# Fitting a minibinder to a HotDog domain

A phenylalanine on a loop marks this site on a HotDog ACOT-type domain-containing protein from Planctomycetaceae. Nearby lie a helix and a strand whose backbone is open to hydrogen bonding.

Target: MGGACRPVPGCAPRSRSVRSAERDCAPQRKCGGLVSDTQPADRYLAIKVVMMPRDTNPHGTIFGGVILSYTDQAGAVGAHHEIRRAGWPHQTLVSVAMKSVEFHRPVFVGDTVSFWTRLVHVGRSSITMHVDVEADRYGEITHLTEAEVTYVAVDLSDGQRRTVPIRGSADPRPPATADTVTHP

Starting 65-residue minibinder: GYKIKNINSAKVLSLALRLVMIMRGKTEEEVEKQMEKDLKEIEDEKERKNAEKVFSILIKMYFHQ

Here is the predicted structure of the unmutated complex.
Amino acid sequence: MGGACRPVPGCAPRSRSVRSAERDCAPQRKCGGLVSDTQPADRYLAIKVVMMPRDTNPHGTIFGGVILSYTDQAGAVGAHHEIRRAGWPHQTLVSVAMKSVEFHRPVFVGDTVSFWTRLVHVGRSSITMHVDVEADRYGEITHLTEAEVTYVAVDLSDGQRRTVPIRGSADPRPPATADTVTHP
Amino acid sequence: GYKIKNINSAKVLSLALRLVMIMRGKTEEEVEKQMEKDLKEIEDEKERKNAEKVFSILIKMYFHQ
Repeated sequence: MGGACRPVPGCAPRSRSVRSAERDCAPQRKCGGLVSDTQPADRYLAIKVVMMPRDTNPHGTIFGGVILSYTDQAGAVGAHHEIRRAGWPHQTLVSVAMKSVEFHRPVFVGDTVSFWTRLVHVGRSSITMHVDVEADRYGEITHLTEAEVTYVAVDLSDGQRRTVPIRGSADPRPPATADTVTHP
Repeated sequence: GYKIKNINSAKVLSLALRLVMIMRGKTEEEVEKQMEKDLKEIEDEKERKNAEKVFSILIKMYFHQ
């Protein structure tokens, strides 16, 4: 039971049996406790890539649009990872929204850029991923950007883009309302 | 820096990513012409306004960053 945290008054050490992962007290942040105990180890490395000369703008820095394109790809890779990990059937995913992409720092040829994903939300037919983007230049790690990307599961077999459940037809839960479906 | 707050539809996102792919080796004028063609294909006014904003930022990031 990893979940190490900063000691807080009243937070007792865990028992040695670690199966209490759902246990409420984890020693971590400045937090009132439990919410800030979410760990970075929940991240999945979806893409790691070296920036190449062909990816530059005319000024010689890496074009931010290339990073945007990788962010979309990484979110999809991460979403497929989460679907497989949950034991749900494979789905065809189409990206339908991307939020909060901001480019503060230049990126250069030779930088190694990592695209980390984590699950944000699973709706009936949609899955939202957070993508955190960082660069490594000779050991210096820099945060570049972050985004949330939403994908919808679709069936393309009849020439129409028909939404299907993320969890497959065997999901016993009642269908969510249509307001959770993102329109293409 | 440049900021893209929201890309609100599959169509706008798909066109934005395609524009990123085709800019390489083209002049700003050629890319702007492609942007204008793509914008005409978007019938919904709200989507088109979102697309115009997103595409303009991408063009500036490539040619003026």

All structures and outcomes here are computed predictions, not laboratory measurements. Each round makes substitutions in the working design, the best binder so far, and they carry forward only if it improves.

## Round 1: Ala10Pro, Leu13Met

Q: In the binder's first helix, Ala10 makes a backbone hydrogen bond with target Val96, and Leu13 touches target Ser95 and Ala97. What do proline and methionine do?

A: The ranking barely moves. Pro10, lacking an amide hydrogen, loses the bond but still touches Val96. Met13 reaches target Asp72 and Met98, perhaps compensating.

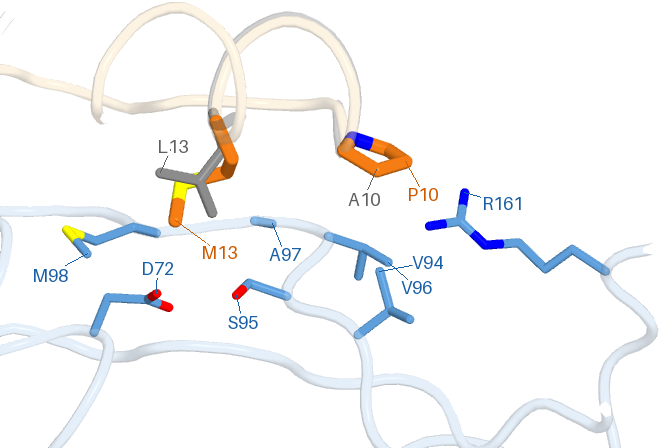
Leu13Met and Ala10Pro near target Asp72 and Val96, with old side chains gray, new ones orange and target residues blue. Only one of the repeated predictions is pictured each time, with dashes for its possible hydrogen bonds; the text counts only contacts that most of the models share.

## Round 2: Ile7Phe, Met61Ile

Q: Loop residue Ile7 touches target Met98, while third-helix Met61 meets target Phe63, Gly64 and Phe103. How do other hydrophobic shapes fare?

A: They bring a large predicted loss. Phe7 adds target Leu68, but Ile61 retains only Phe63, suggesting that methionine's reach matters.

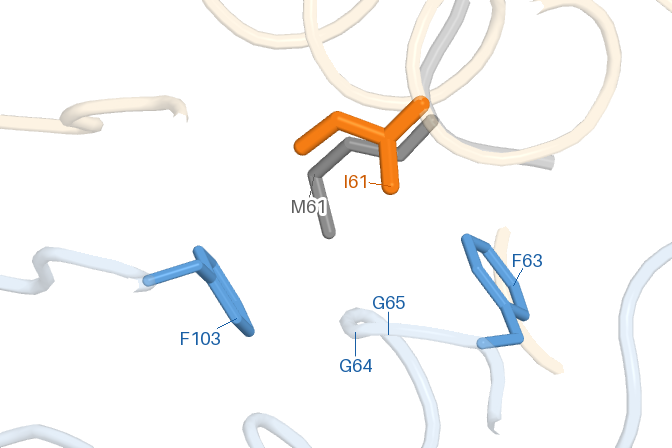
Met61Ile beside target Phe63, Gly64 and Phe103.

## Round 3: Asn6Asp, Met23Ile

Q: Loop residue Asn6 grazes target Met98 and Lys99, and first-helix Met23 rests on target Phe63. What follows from changing both?

A: The pair ranks better and enters the working design. Ile23 keeps its contact, and Asp6 settles against Lys99, where opposite charges may help. Some contacts fade, including binder Lys3's salt bridge to target Glu102.

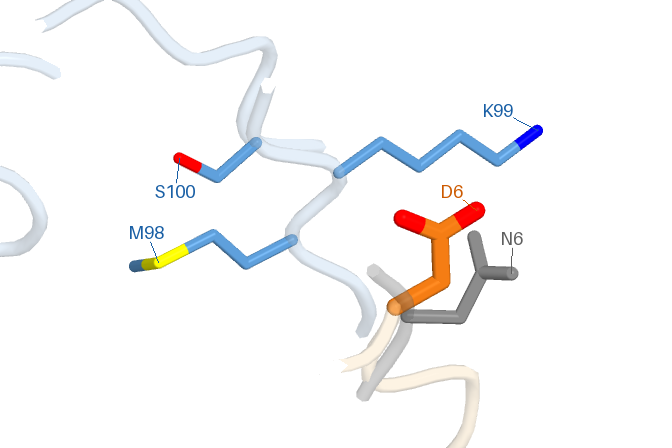
Asn6Asp beside target Lys99.

## Round 4: Tyr2Arg, Tyr62Ile

Q: Strand residue Tyr2 brushes target Glu102, and third-helix Tyr62 lies against target Asn57, Pro58 and Phe63. What if both rings go?

A: The variant is far less likely to bind, by the model. It cannot be placed reliably, so contacts offer no explanation.

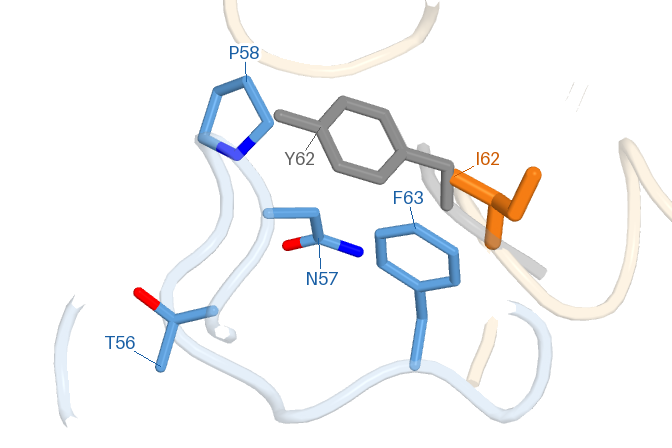
Tyr62Ile near target Asn57, Pro58 and Phe63.

## Round 5: Lys3Arg, Ser14Arg, Ile22Leu

Q: Strand residue Lys3 skims target Glu102, while first-helix Ser14 and Ile22 have no steady partner. What does replacing them do?

A: Predicted binding is essentially unchanged. Arg3 forms a salt bridge with Glu102, but Arg14 approaches target Arg161, so attraction and repulsion may cancel.

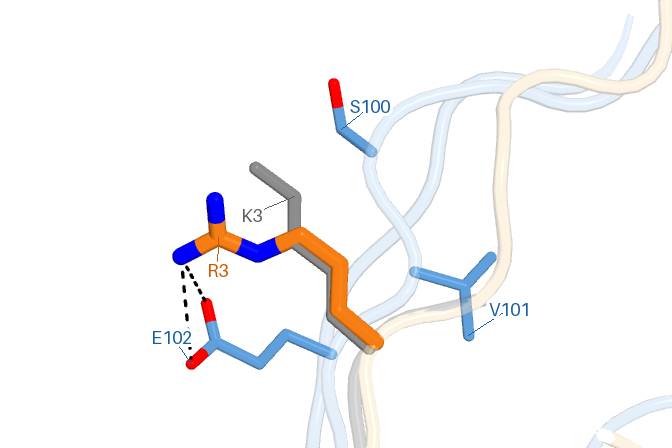
Lys3Arg beside target Glu102.

## Round 6: Ile7Val, Leu13Arg

Q: Ile7 pairs backbones with target Met98, and Leu13 touches target Ser95, Ala97 and Met98. How do valine and arginine compare?

A: They rank far worse. Val7 keeps the pairing and Arg13 forms a salt bridge with target Asp72, but binder Ala10 loses its bond to target Val96. Charge may be a poor trade for nonpolar packing.

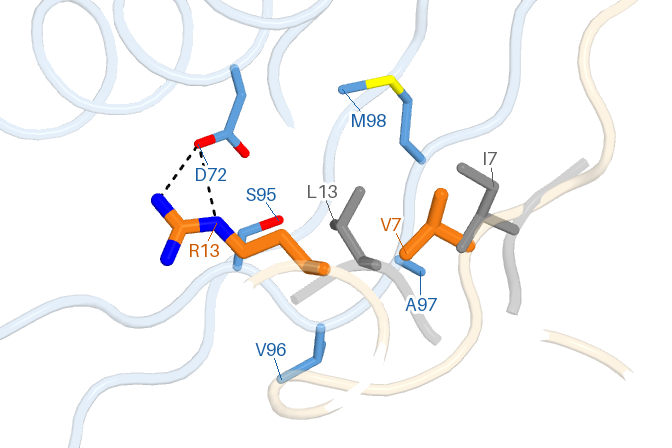
Leu13Arg and Ile7Val near target Asp72 and Met98.

## Round 7: Gly1Val, Leu13His, Ile23Lys

Q: Terminal Gly1 has no lasting contact, Leu13 sits on the target strand, and Ile23 meets target Phe63. What happens when all three change?

A: Affinity is expected to fall sharply. Val1 reaches target His104 and His13 hydrogen-bonds to target Asp72 and Ser95, but Lys23 leaves Phe63. Both helix positions may prefer nonpolar side chains.

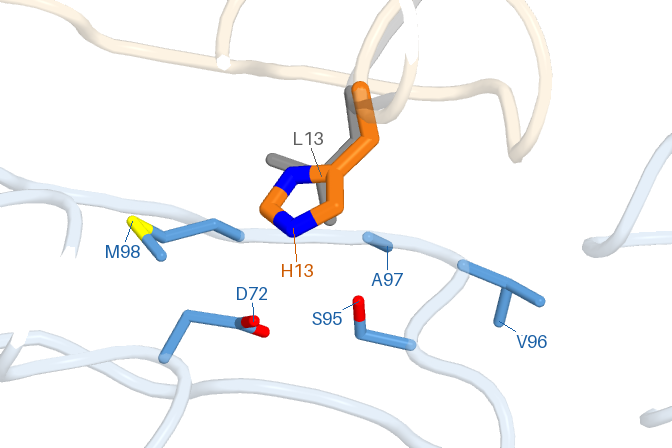
Leu13His near target Asp72 and Ser95.

## Round 8: Leu17Val, Tyr62Ala

Q: First-helix Leu17 meets target Leu68, Ser69 and Asp72, and Tyr62 covers the target loop around Pro58. What do smaller residues do?

A: The result is far inferior by the score. Val17 keeps only Asp72 and Ala62 only target Phe63, so lost packing is the likely cause.

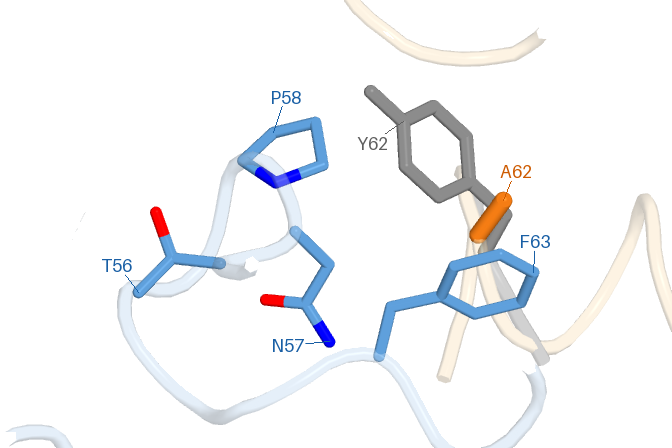
Tyr62Ala near target Asn57, Pro58 and Phe63.

## Round 9: Ala10Val, Leu17Val

Q: Ala10 bonds to target Val96, and Leu17 leans on the target helix. How does valine fare at both?

A: The predicted loss is large. Val10 adds target Val94 but loses the backbone bond, and Val17 hardly reaches the helix. Valine's branching near the backbone may also strain the binder's helix.

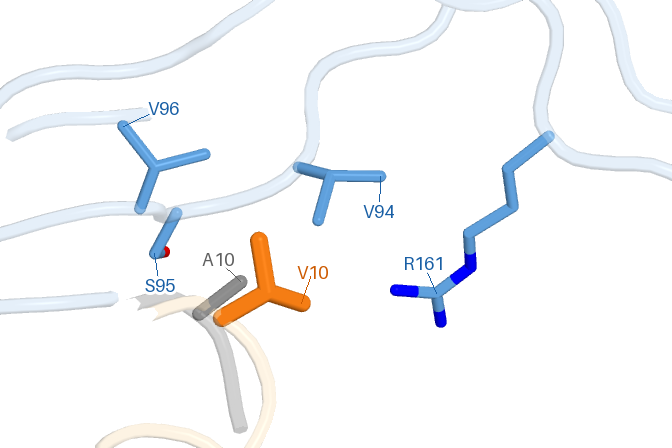
Ala10Val beside target Val94 and Val96.

## Round 10: Lys5Trp, Arg24Trp

Q: In the binder's loops, Lys5 has no regular partner and Arg24 forms a salt bridge with target Asp55. What does tryptophan bring to each?

A: The variant roughly ties. Trp5 meets target Leu68 and Ser100, while Trp24 covers target Asp55, Phe63 and Val66. Packing apparently stands in for the salt bridge.

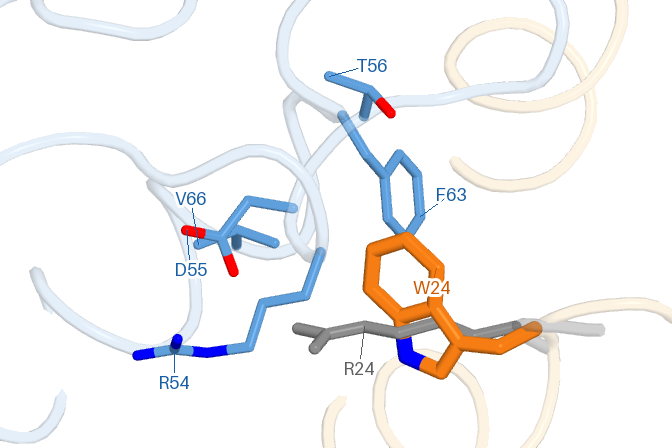
Arg24Trp near target Asp55, Phe63 and Val66.

## Round 11: Ile7Ser, Met61Trp

Q: Ile7 bonds to target Met98, and Met61 touches target Phe63 and Gly64. What if the first shrinks and the second grows?

A: The design ranks far worse, and its placement is uncertain. Tryptophan might crowd the site, but no contacts can confirm that.

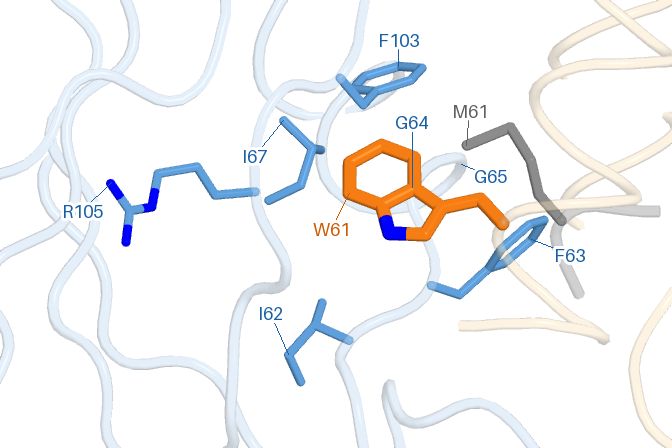
Met61Trp near target Phe63, Gly64 and Phe103.

## Round 12: Leu13Met, Arg24Met, Ile57Met

Q: Leu13 lies on the target strand, Arg24 pairs with target Asp55, and third-helix Ile57 lacks a steady contact. How does methionine do at each?

A: This is a predicted gain, and all three join the working design. Met13 touches target Ser95, Val96 and Met98, Met24 spans target Asp55, Phe63 and Val66, and Met57 stays unengaged. Flexible nonpolar packing may help, though no substitution earns the credit alone.

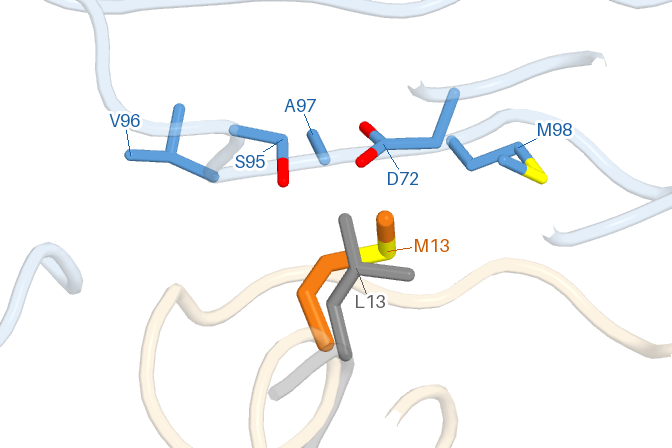
Leu13Met beside target Ser95, Val96 and Met98.

## Round 13: Leu17Gln, Val20Tyr

Q: Leu17 contacts target Ser69 and Asp72, and Val20, a turn along, contacts target Phe63 and Gly65. What do polar groups do here?

A: They are expected to reduce affinity greatly. Gln17 hydrogen-bonds to target Asp72 and Ser95, while Tyr20 leaves Phe63 for target Leu68 and Ser69. The new bonds may not repay burying an amide and losing the ring contact.

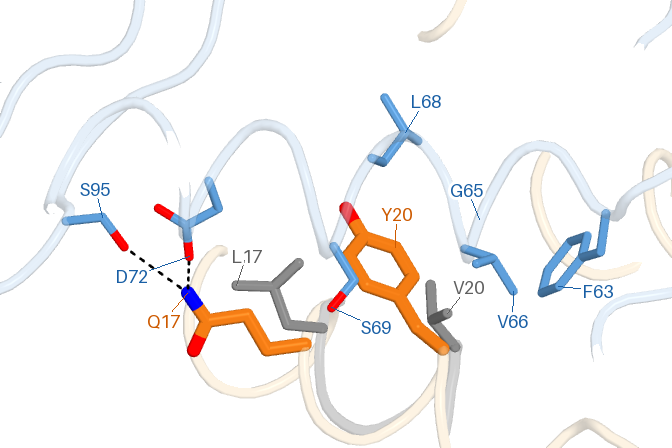
Val20Tyr and Leu17Gln near target Phe63, Ser69 and Asp72.

## Round 14: Ala10Ile, Glu47Ala, Phe63Met

Q: Ala10 touches target Val96. In the third helix, Glu47 has no steady partner, and the binder's own Phe63 bonds through its backbone to target His59. How do their replacements fare?

A: Binding becomes far less likely, by the model, with no dependable structure to explain why. Isoleucine branches as valine does, so round 9 hints at position 10.

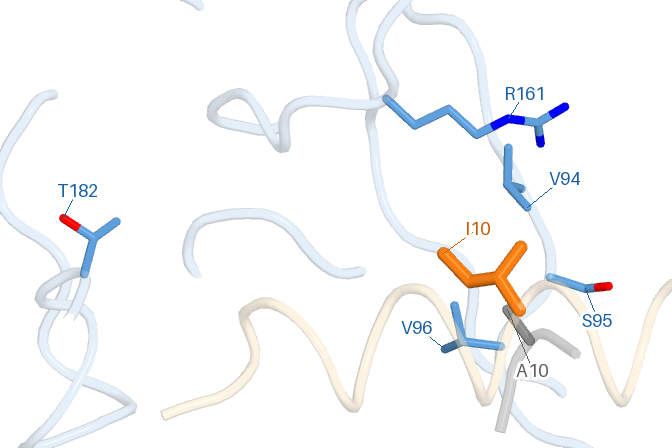
Ala10Ile near target Val94 and Val96.

## Round 15: Tyr2Val, Lys3Val

Q: Tyr2 now pairs backbones with target Phe103, and Lys3 touches target Ser100 and Glu102. What do valines do in this strand?

A: They are inferior by the score. Val3 still meets Glu102, but Val2 loses the backbone bond, which probably loosens the strand pairing.

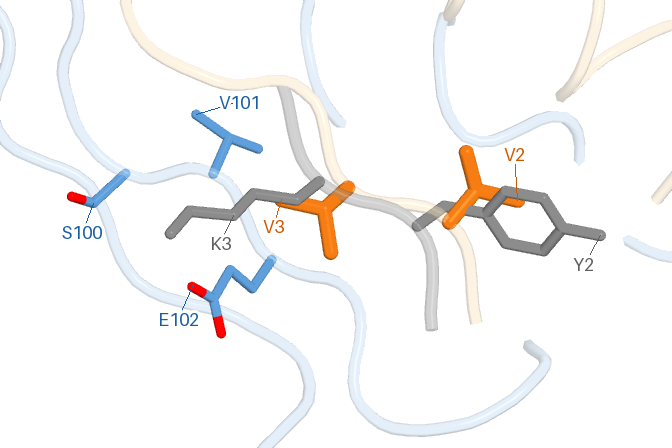
Lys3Val and Tyr2Val near target Ser100 and Glu102.

## Round 16: Asp6Asn, Asn8Lys, Met13Leu

Q: Asp6 engages target Lys99 and Ser100, loop residue Asn8 grazes target Val96 and Ala97, and Met13 rests on that strand. What comes of two reversions and a lysine?

A: The ranking stays level, so nothing is adopted. Asn6 and Lys8 keep the old contacts, and Leu13 trades Val96 for Ala97. Neither Asp6 nor Met13 seems essential.

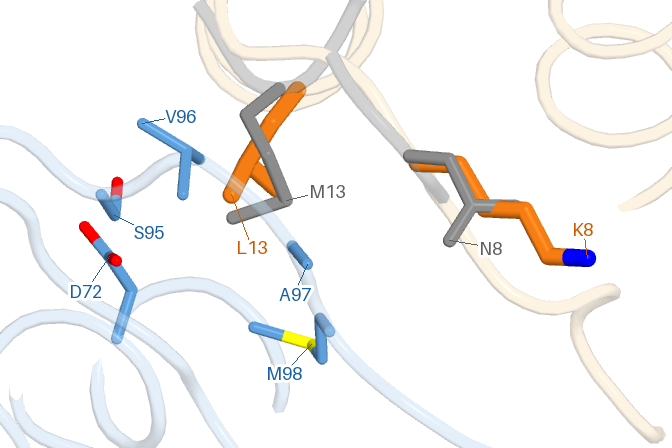
Met13Leu and Asn8Lys near target Val96, Ala97 and Met98.

## Round 17: Lys5Tyr, Met24His

Q: Lys5 lightly brushes target Met98 and Ser100, and Met24 spans target Asp55, Phe63 and Val66. How do rings compare?

A: They give a predicted loss. Tyr5 bonds to target Ser100 and Glu102, but binder Ile4 and Asp6 lose hydrogen bonds, and His24 keeps only Asp55. Either loss could be responsible.

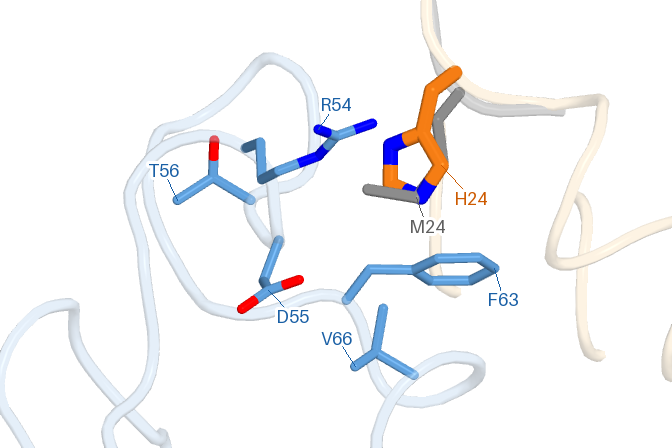
Met24His near target Asp55, Phe63 and Val66.

## The final design

The best design comes from round 12 and ranks far better than the start, with a confidently predicted interface. It carries Asn6Asp, Leu13Met, Met23Ile, Arg24Met and Ile57Met.

Final sequence: GYKIKDINSAKVMSLALRLVMIIMGKTEEEVEKQMEKDLKEIEDEKERKNAEKVFSMLIKMYFHQ

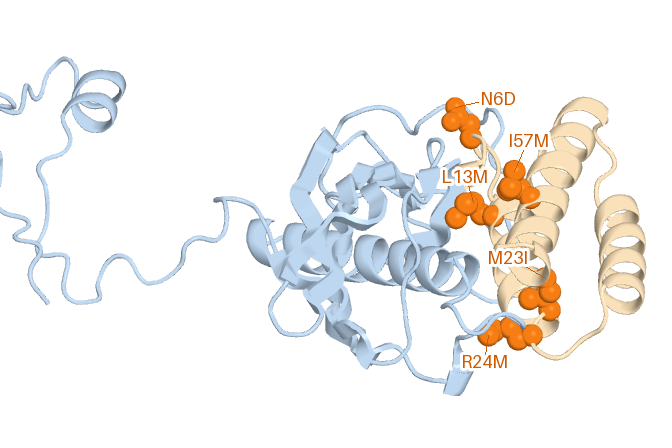
The final complex, with the target pale blue, the binder pale orange and side chains that differ from the start as orange spheres.

## What this target wants

The predictions favor backbone pairing from binder Tyr2, Ile4, Ile7 and Ser9 to target Phe103, Val101, Met98 and Val96, respectively. Alongside, they favor a compact residue at binder position 10, leucine or methionine at 13, and leucine at 17. Around target Phe63, they favor a hydrophobic collar of binder Val20, Ile23, Met24, Met61 and Tyr62.

Because substitutions came in groups, individual warnings are tentative. The predictions argue against valine or isoleucine at binder position 10, polar residues at 13, 17 or 23, smaller ones at 17 or 62, reshaping Met61, and paired valines at 2 and 3. On this surface, they generally favor preserving nonpolar packing over trading it for a hydrogen bond or salt bridge.